Side-chain swaps in a nanobody against ribose-5-phosphate isomerase

The starting design is a 115-residue nanobody modelled against ribose-5-phosphate isomerase from Rhabditida. All structures and outcomes here are computed, not measured.

Target sequence, possibly a single domain: MATRVTLEGAKRAAAFAAGERHVFSGCRLGVGSGSTAKYLVEFLEDRIKTGKLKDIVCVPTSFLTRKWLLDAGISVTNLEQNPELDVCIDGADEVDVNLNLIKGWWPL

Starting nanobody, numbered sequentially like the target: QVQLVESGGALVQPGGSLRLSCAASGFTSPIISARWYRQAPGKEREWVAGMFYSTGRKSYEDSVKGRFTISRDDARNTVYLQMNSLKPEDTAVYYCNVDDTHSYWGQGTQVTVSS

The nanobody surrounds the target's Phe24 with Ser33 and Arg35 of CDR1, framework Trp47, and Phe52 of CDR2. CDR2 also meets the target's acidic Glu84 and Asp86, while CDR3 reaches its Arg21. Swapped residues always belong to the nanobody.

The first candidate, S54D, replaces a CDR2 serine that hydrogen-bonds to the backbone of target Asp86. It is strongly disfavored by the calculation. No reliable binding mode emerges, probably because another carboxylate is repelled by this acidic patch.

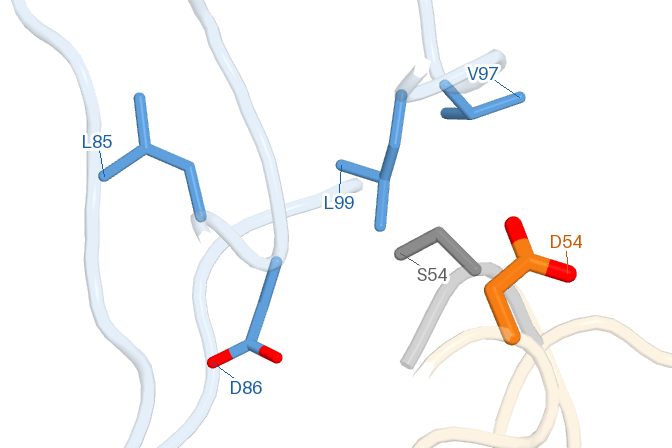
S54D near target Leu85 and Asp86, with the old side chain gray, the new one orange and target residues blue. Dashes in these pictures mark polar contacts in a single prediction; the description keeps to bonds found in a majority of the models.

Next come I32V, F52I, S59G and D99G together. On the target, Ile32 touches Val97; Phe52 lies against Phe24, Cys27, Asp86 and Val87; Ser59 bonds to the Ser25 backbone; and Asp99 grazes Arg21 and His22. The set is predicted to be very damaging. Its placement is uncertain, and no single swap can be blamed.

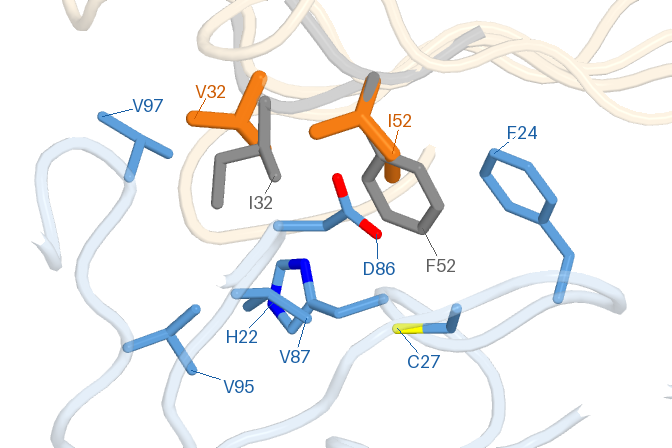
F52I and I32V, overlaid on the earlier pose, near target Phe24, Val87 and Val97.

T55I alters a CDR2 threonine that touches target Glu84 and hydrogen-bonds to Asp86. This candidate badly underperforms in silico and finds no dependable pose. Isoleucine keeps the branching but lacks the hydroxyl, which the carboxylate likely needs as a partner.

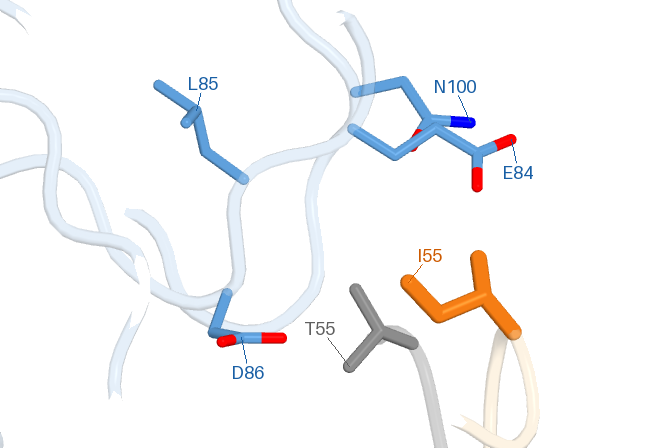
T55I beside target Glu84 and Asp86.

F52Q removes the ring lying against target Phe24, Cys27 and Val87. It is expected to reduce affinity sharply. The model cannot place it convincingly, suggesting that a flexible amide fills this largely nonpolar spot poorly.

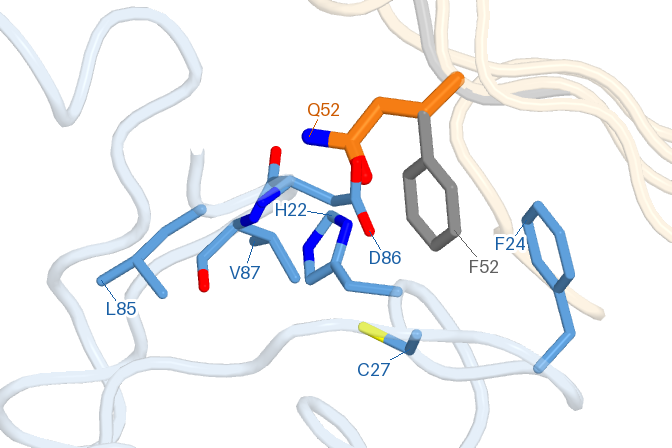
F52Q, overlaid on the earlier pose, near target Phe24, Cys27 and Val87.

R57K changes a CDR2 arginine that forms a salt bridge with target Asp86, close to the like-charged Arg28. The calculation strongly disfavors it and yields no trustworthy complex. Since charge is conserved, arginine's reach and flat, hydrogen-bonding tip probably matter.

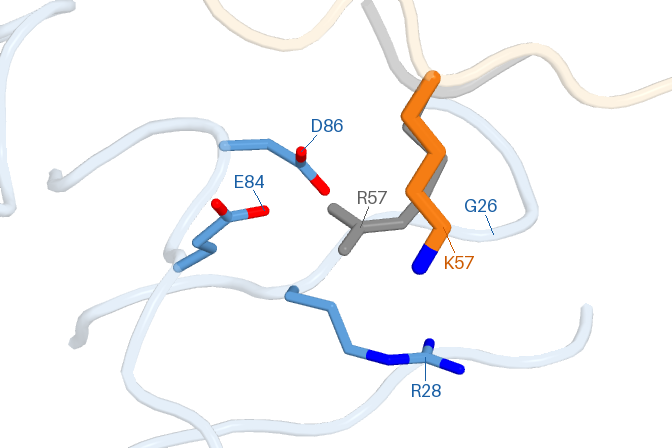
R57K, overlaid on the earlier pose, near target Arg28 and Asp86.

In CDR3, D100T replaces an aspartate salt-bridged to target Arg21. It outperforms the start in silico and becomes the best design so far. Thr100 only brushes target His22, so the contacts do not explain the gain.

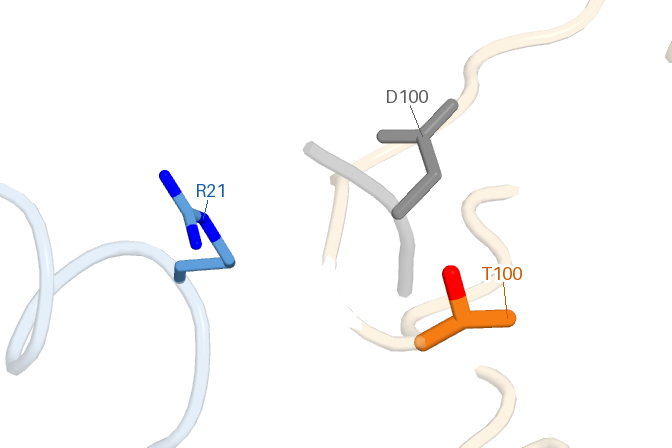
D100T near target Arg21.

The next candidate combines I32F, S33P, F52Y and T55S, at positions touching target Val97, Phe24, the Phe24/Cys27 patch and Glu84/Asp86, respectively. It is predicted to be highly damaging. The nanobody shifts: Phe32 has no lasting contact, Pro33 stays on Phe24, Tyr52 bonds to the Ser25 backbone, and Ser55 bonds to Glu84. New contacts form elsewhere, but Arg35 loses its bond to Arg21 and Trp47 leaves Phe24. The shift may be the cost, though its cause is not isolated.

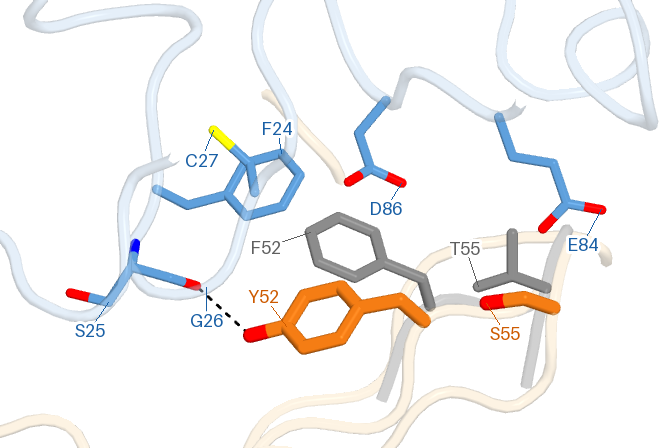
F52Y and T55S near target Phe24, Ser25 and Glu84, with the old binder overlaid on the new pose.

F52Y alone adds a hydroxyl to the ring resting on target Phe24, Cys27 and Asp86. The swap is expected to enhance affinity and is carried forward alongside Thr100. Tyr52 keeps that packing and hydrogen-bonds to the backbone of target His22 and Phe24, which likely anchors the ring.

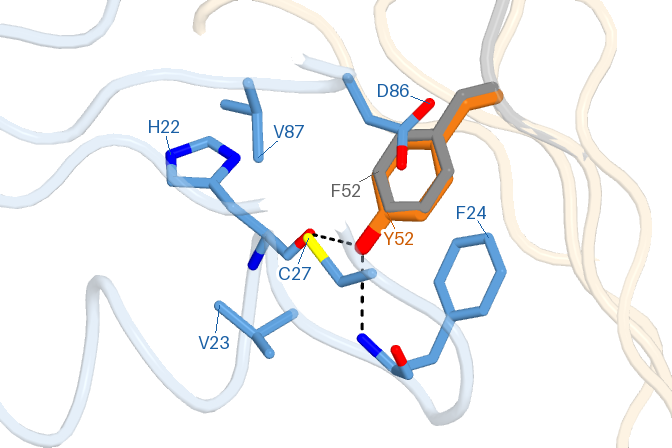
F52Y near target His22, Phe24 and Cys27.

S54R revisits the serine bonded to the target's Asp86 backbone. It is predicted to be tolerated, without gain, and is not kept. Arg54 rests against target Leu99, and nanobody Ile32 gains contact with Val87. The serine's bond thus looks dispensable, supporting charge as the problem with aspartate.

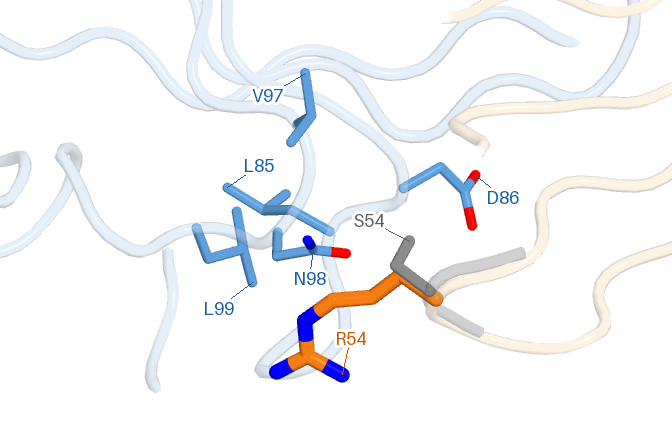
S54R near target Asp86 and Leu99.

Y52K exchanges the ring bonded to target His22 and Phe24 for a charged chain. It falls far below the best design so far in silico, with no settled pose. As with glutamine, the loss of aromatic packing is the likely reason.

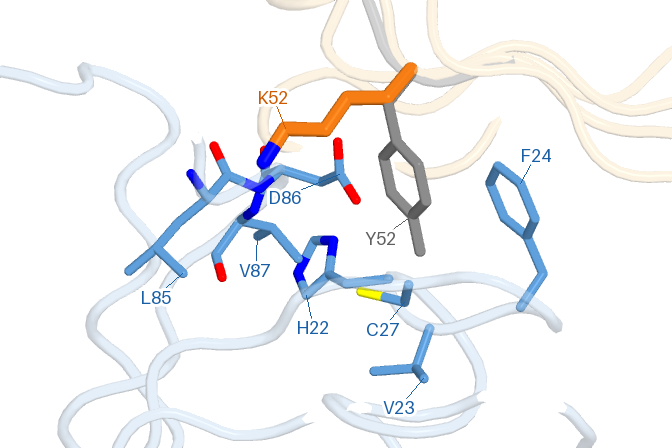
Y52K, overlaid on the earlier pose, near target His22, Phe24 and Val87.

S103W enlarges a CDR3 residue that skims target Arg21. The calculation is essentially indifferent, so serine stays. Trp103 lies against target Glu20 and Arg21, but this extra contact brings no evident benefit.

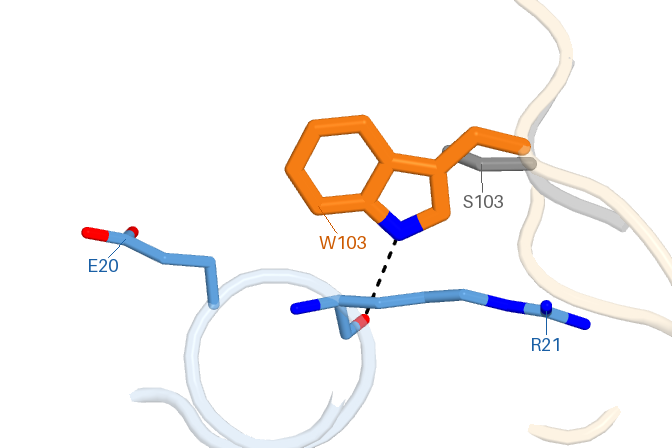
S103W beside target Glu20 and Arg21.

S54R and S103W now join T100N and H102G. Beforehand, Ser54 bonds to the target's Asp86 backbone, Thr100 and Ser103 lightly touch Arg21, and His102 has no stable partner. The combination is favored by the calculation and becomes the best design so far. Arg54 bonds to the target's Leu85 backbone, the Asn100 backbone bonds to Arg21, Gly102 grazes Arg21, and Trp103 covers Glu20 and Arg21. Since S54R and S103W were neutral alone, the gain may come from the other swaps or from cooperation, perhaps through a better-fitting CDR3.

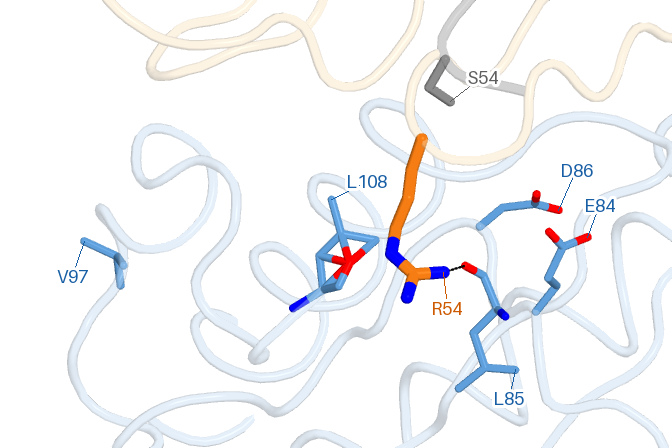
S54R near target Leu85 and Asp86.

Another candidate carries I31Y, I32T, R35Y and D99F. Ile31 makes no steady contact, and Ile32 skims target His22 and Val87. Arg35 bonds to the target's Glu20 and Arg21 backbone, while Asp99 now salt-bridges Arg21 and hydrogen-bonds to His22. A large drop in affinity is expected. No credible complex forms, plausibly because polar anchors are lost, though the effects cannot be separated.

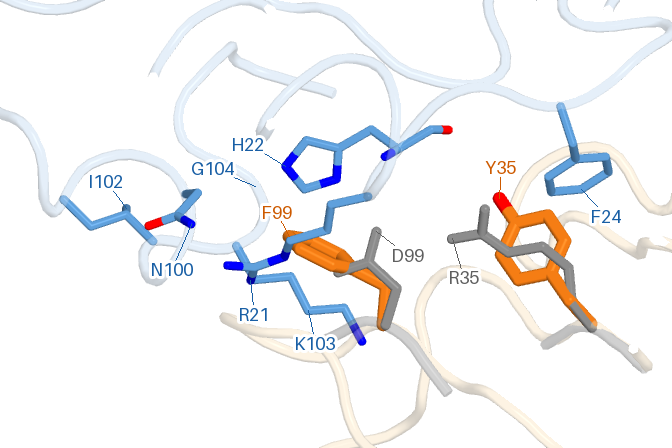
D99F and R35Y, overlaid on the earlier pose, near target Arg21, His22 and Phe24.

D99Y changes only the aspartate paired with target Arg21 and His22. It is heavily disfavored by the calculation. Tyr99 merely leans on His22, the backbone bonds from Asn100 and Thr101 to Arg21 vanish, and Ser33 leaves Phe24, although Ile32 gains Val97. The carboxylate probably holds Arg21 where the rest of CDR3 can reach it.

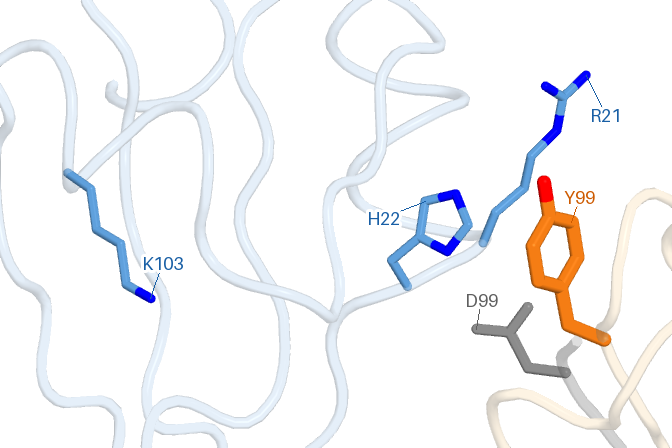
D99Y near target Arg21 and His22.

R35D, M51L, T55F and D99T arrive together. Arg35, Thr55 and Asp99 bond to the target's Glu20/Arg21 backbone, Asp86 and Arg21/His22, respectively, while Met51 just reaches Phe24. The candidate underperforms severely in silico. Its pose is unresolved, consistent with losing several polar links at once, but no swap is singled out.

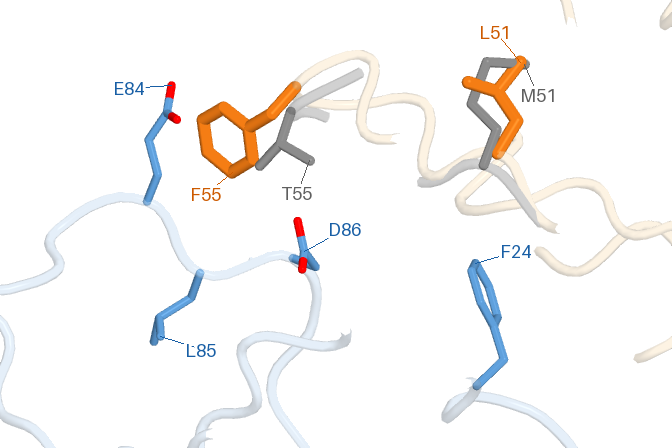
T55F and M51L, overlaid on the earlier pose, near target Phe24 and Asp86.

S33T adds a methyl group to the CDR1 serine against target Phe24. It is predicted to be damaging and is dropped. Thr33 keeps the same contact, so the reason is unclear; crowding is possible.

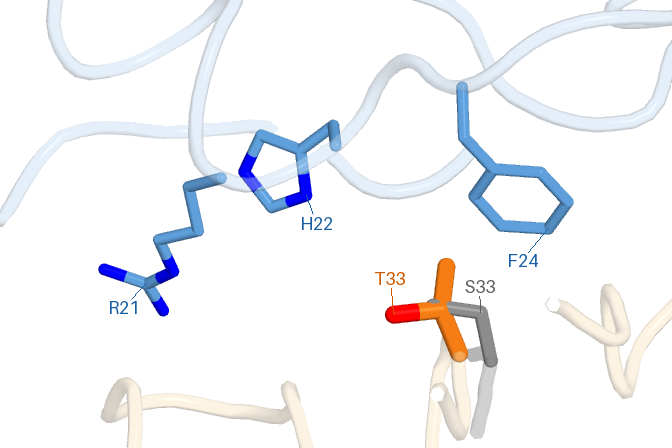
S33T beside target Phe24.

T101V alters a CDR3 residue whose backbone bonds to target Arg21. Predicted affinity is about unchanged, and threonine stays. Val101 makes the same bond, as expected for one that does not use the side chain.

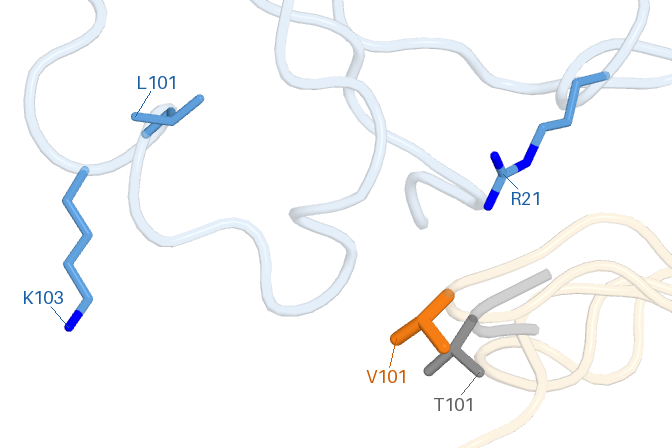
T101V near target Arg21.

The overall best design carries F52Y, S54R, D100N (by way of threonine), H102G and S103W. It far outperforms the start in silico, and its interface is predicted with confidence.

Final sequence: QVQLVESGGALVQPGGSLRLSCAASGFTSPIISARWYRQAPGKEREWVAGMYYRTGRKSYEDSVKGRFTISRDDARNTVYLQMNSLKPEDTAVYYCNVDNTGWYWGQGTQVTVSS

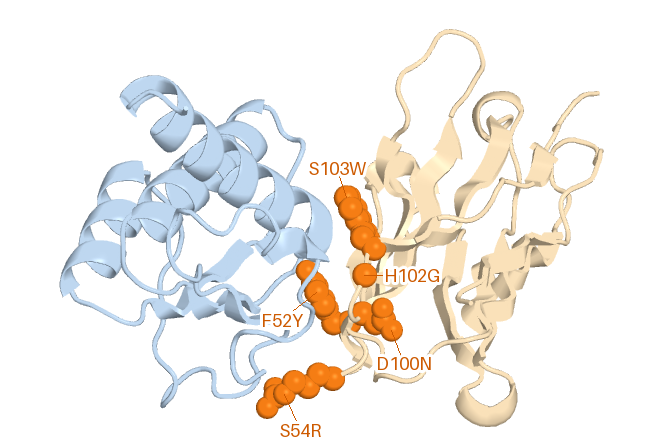
The final complex, with the target pale blue, the nanobody pale orange and changed side chains as orange spheres.

Against this target, the predictions favor an aromatic ring at nanobody position 52, preferably tyrosine, which covers target Phe24 and bonds to the nearby backbone. Around Phe24 they favor a small Ser33, with Arg35 and Trp47 retained, although neither of those was changed alone. Target Asp86 is best met by the hydroxyl of Thr55 and by Arg57, and target Arg21 and His22 by the carboxylate of Asp99, supported by backbone bonds from positions 100 and 101. Positions 54, 101 and 103 allow more variety. The calculations argue against an acid at 54, a flexible polar chain at 52, lysine at 57, threonine at 33, and nonpolar or aromatic replacements for the polar anchors at 55 and 99.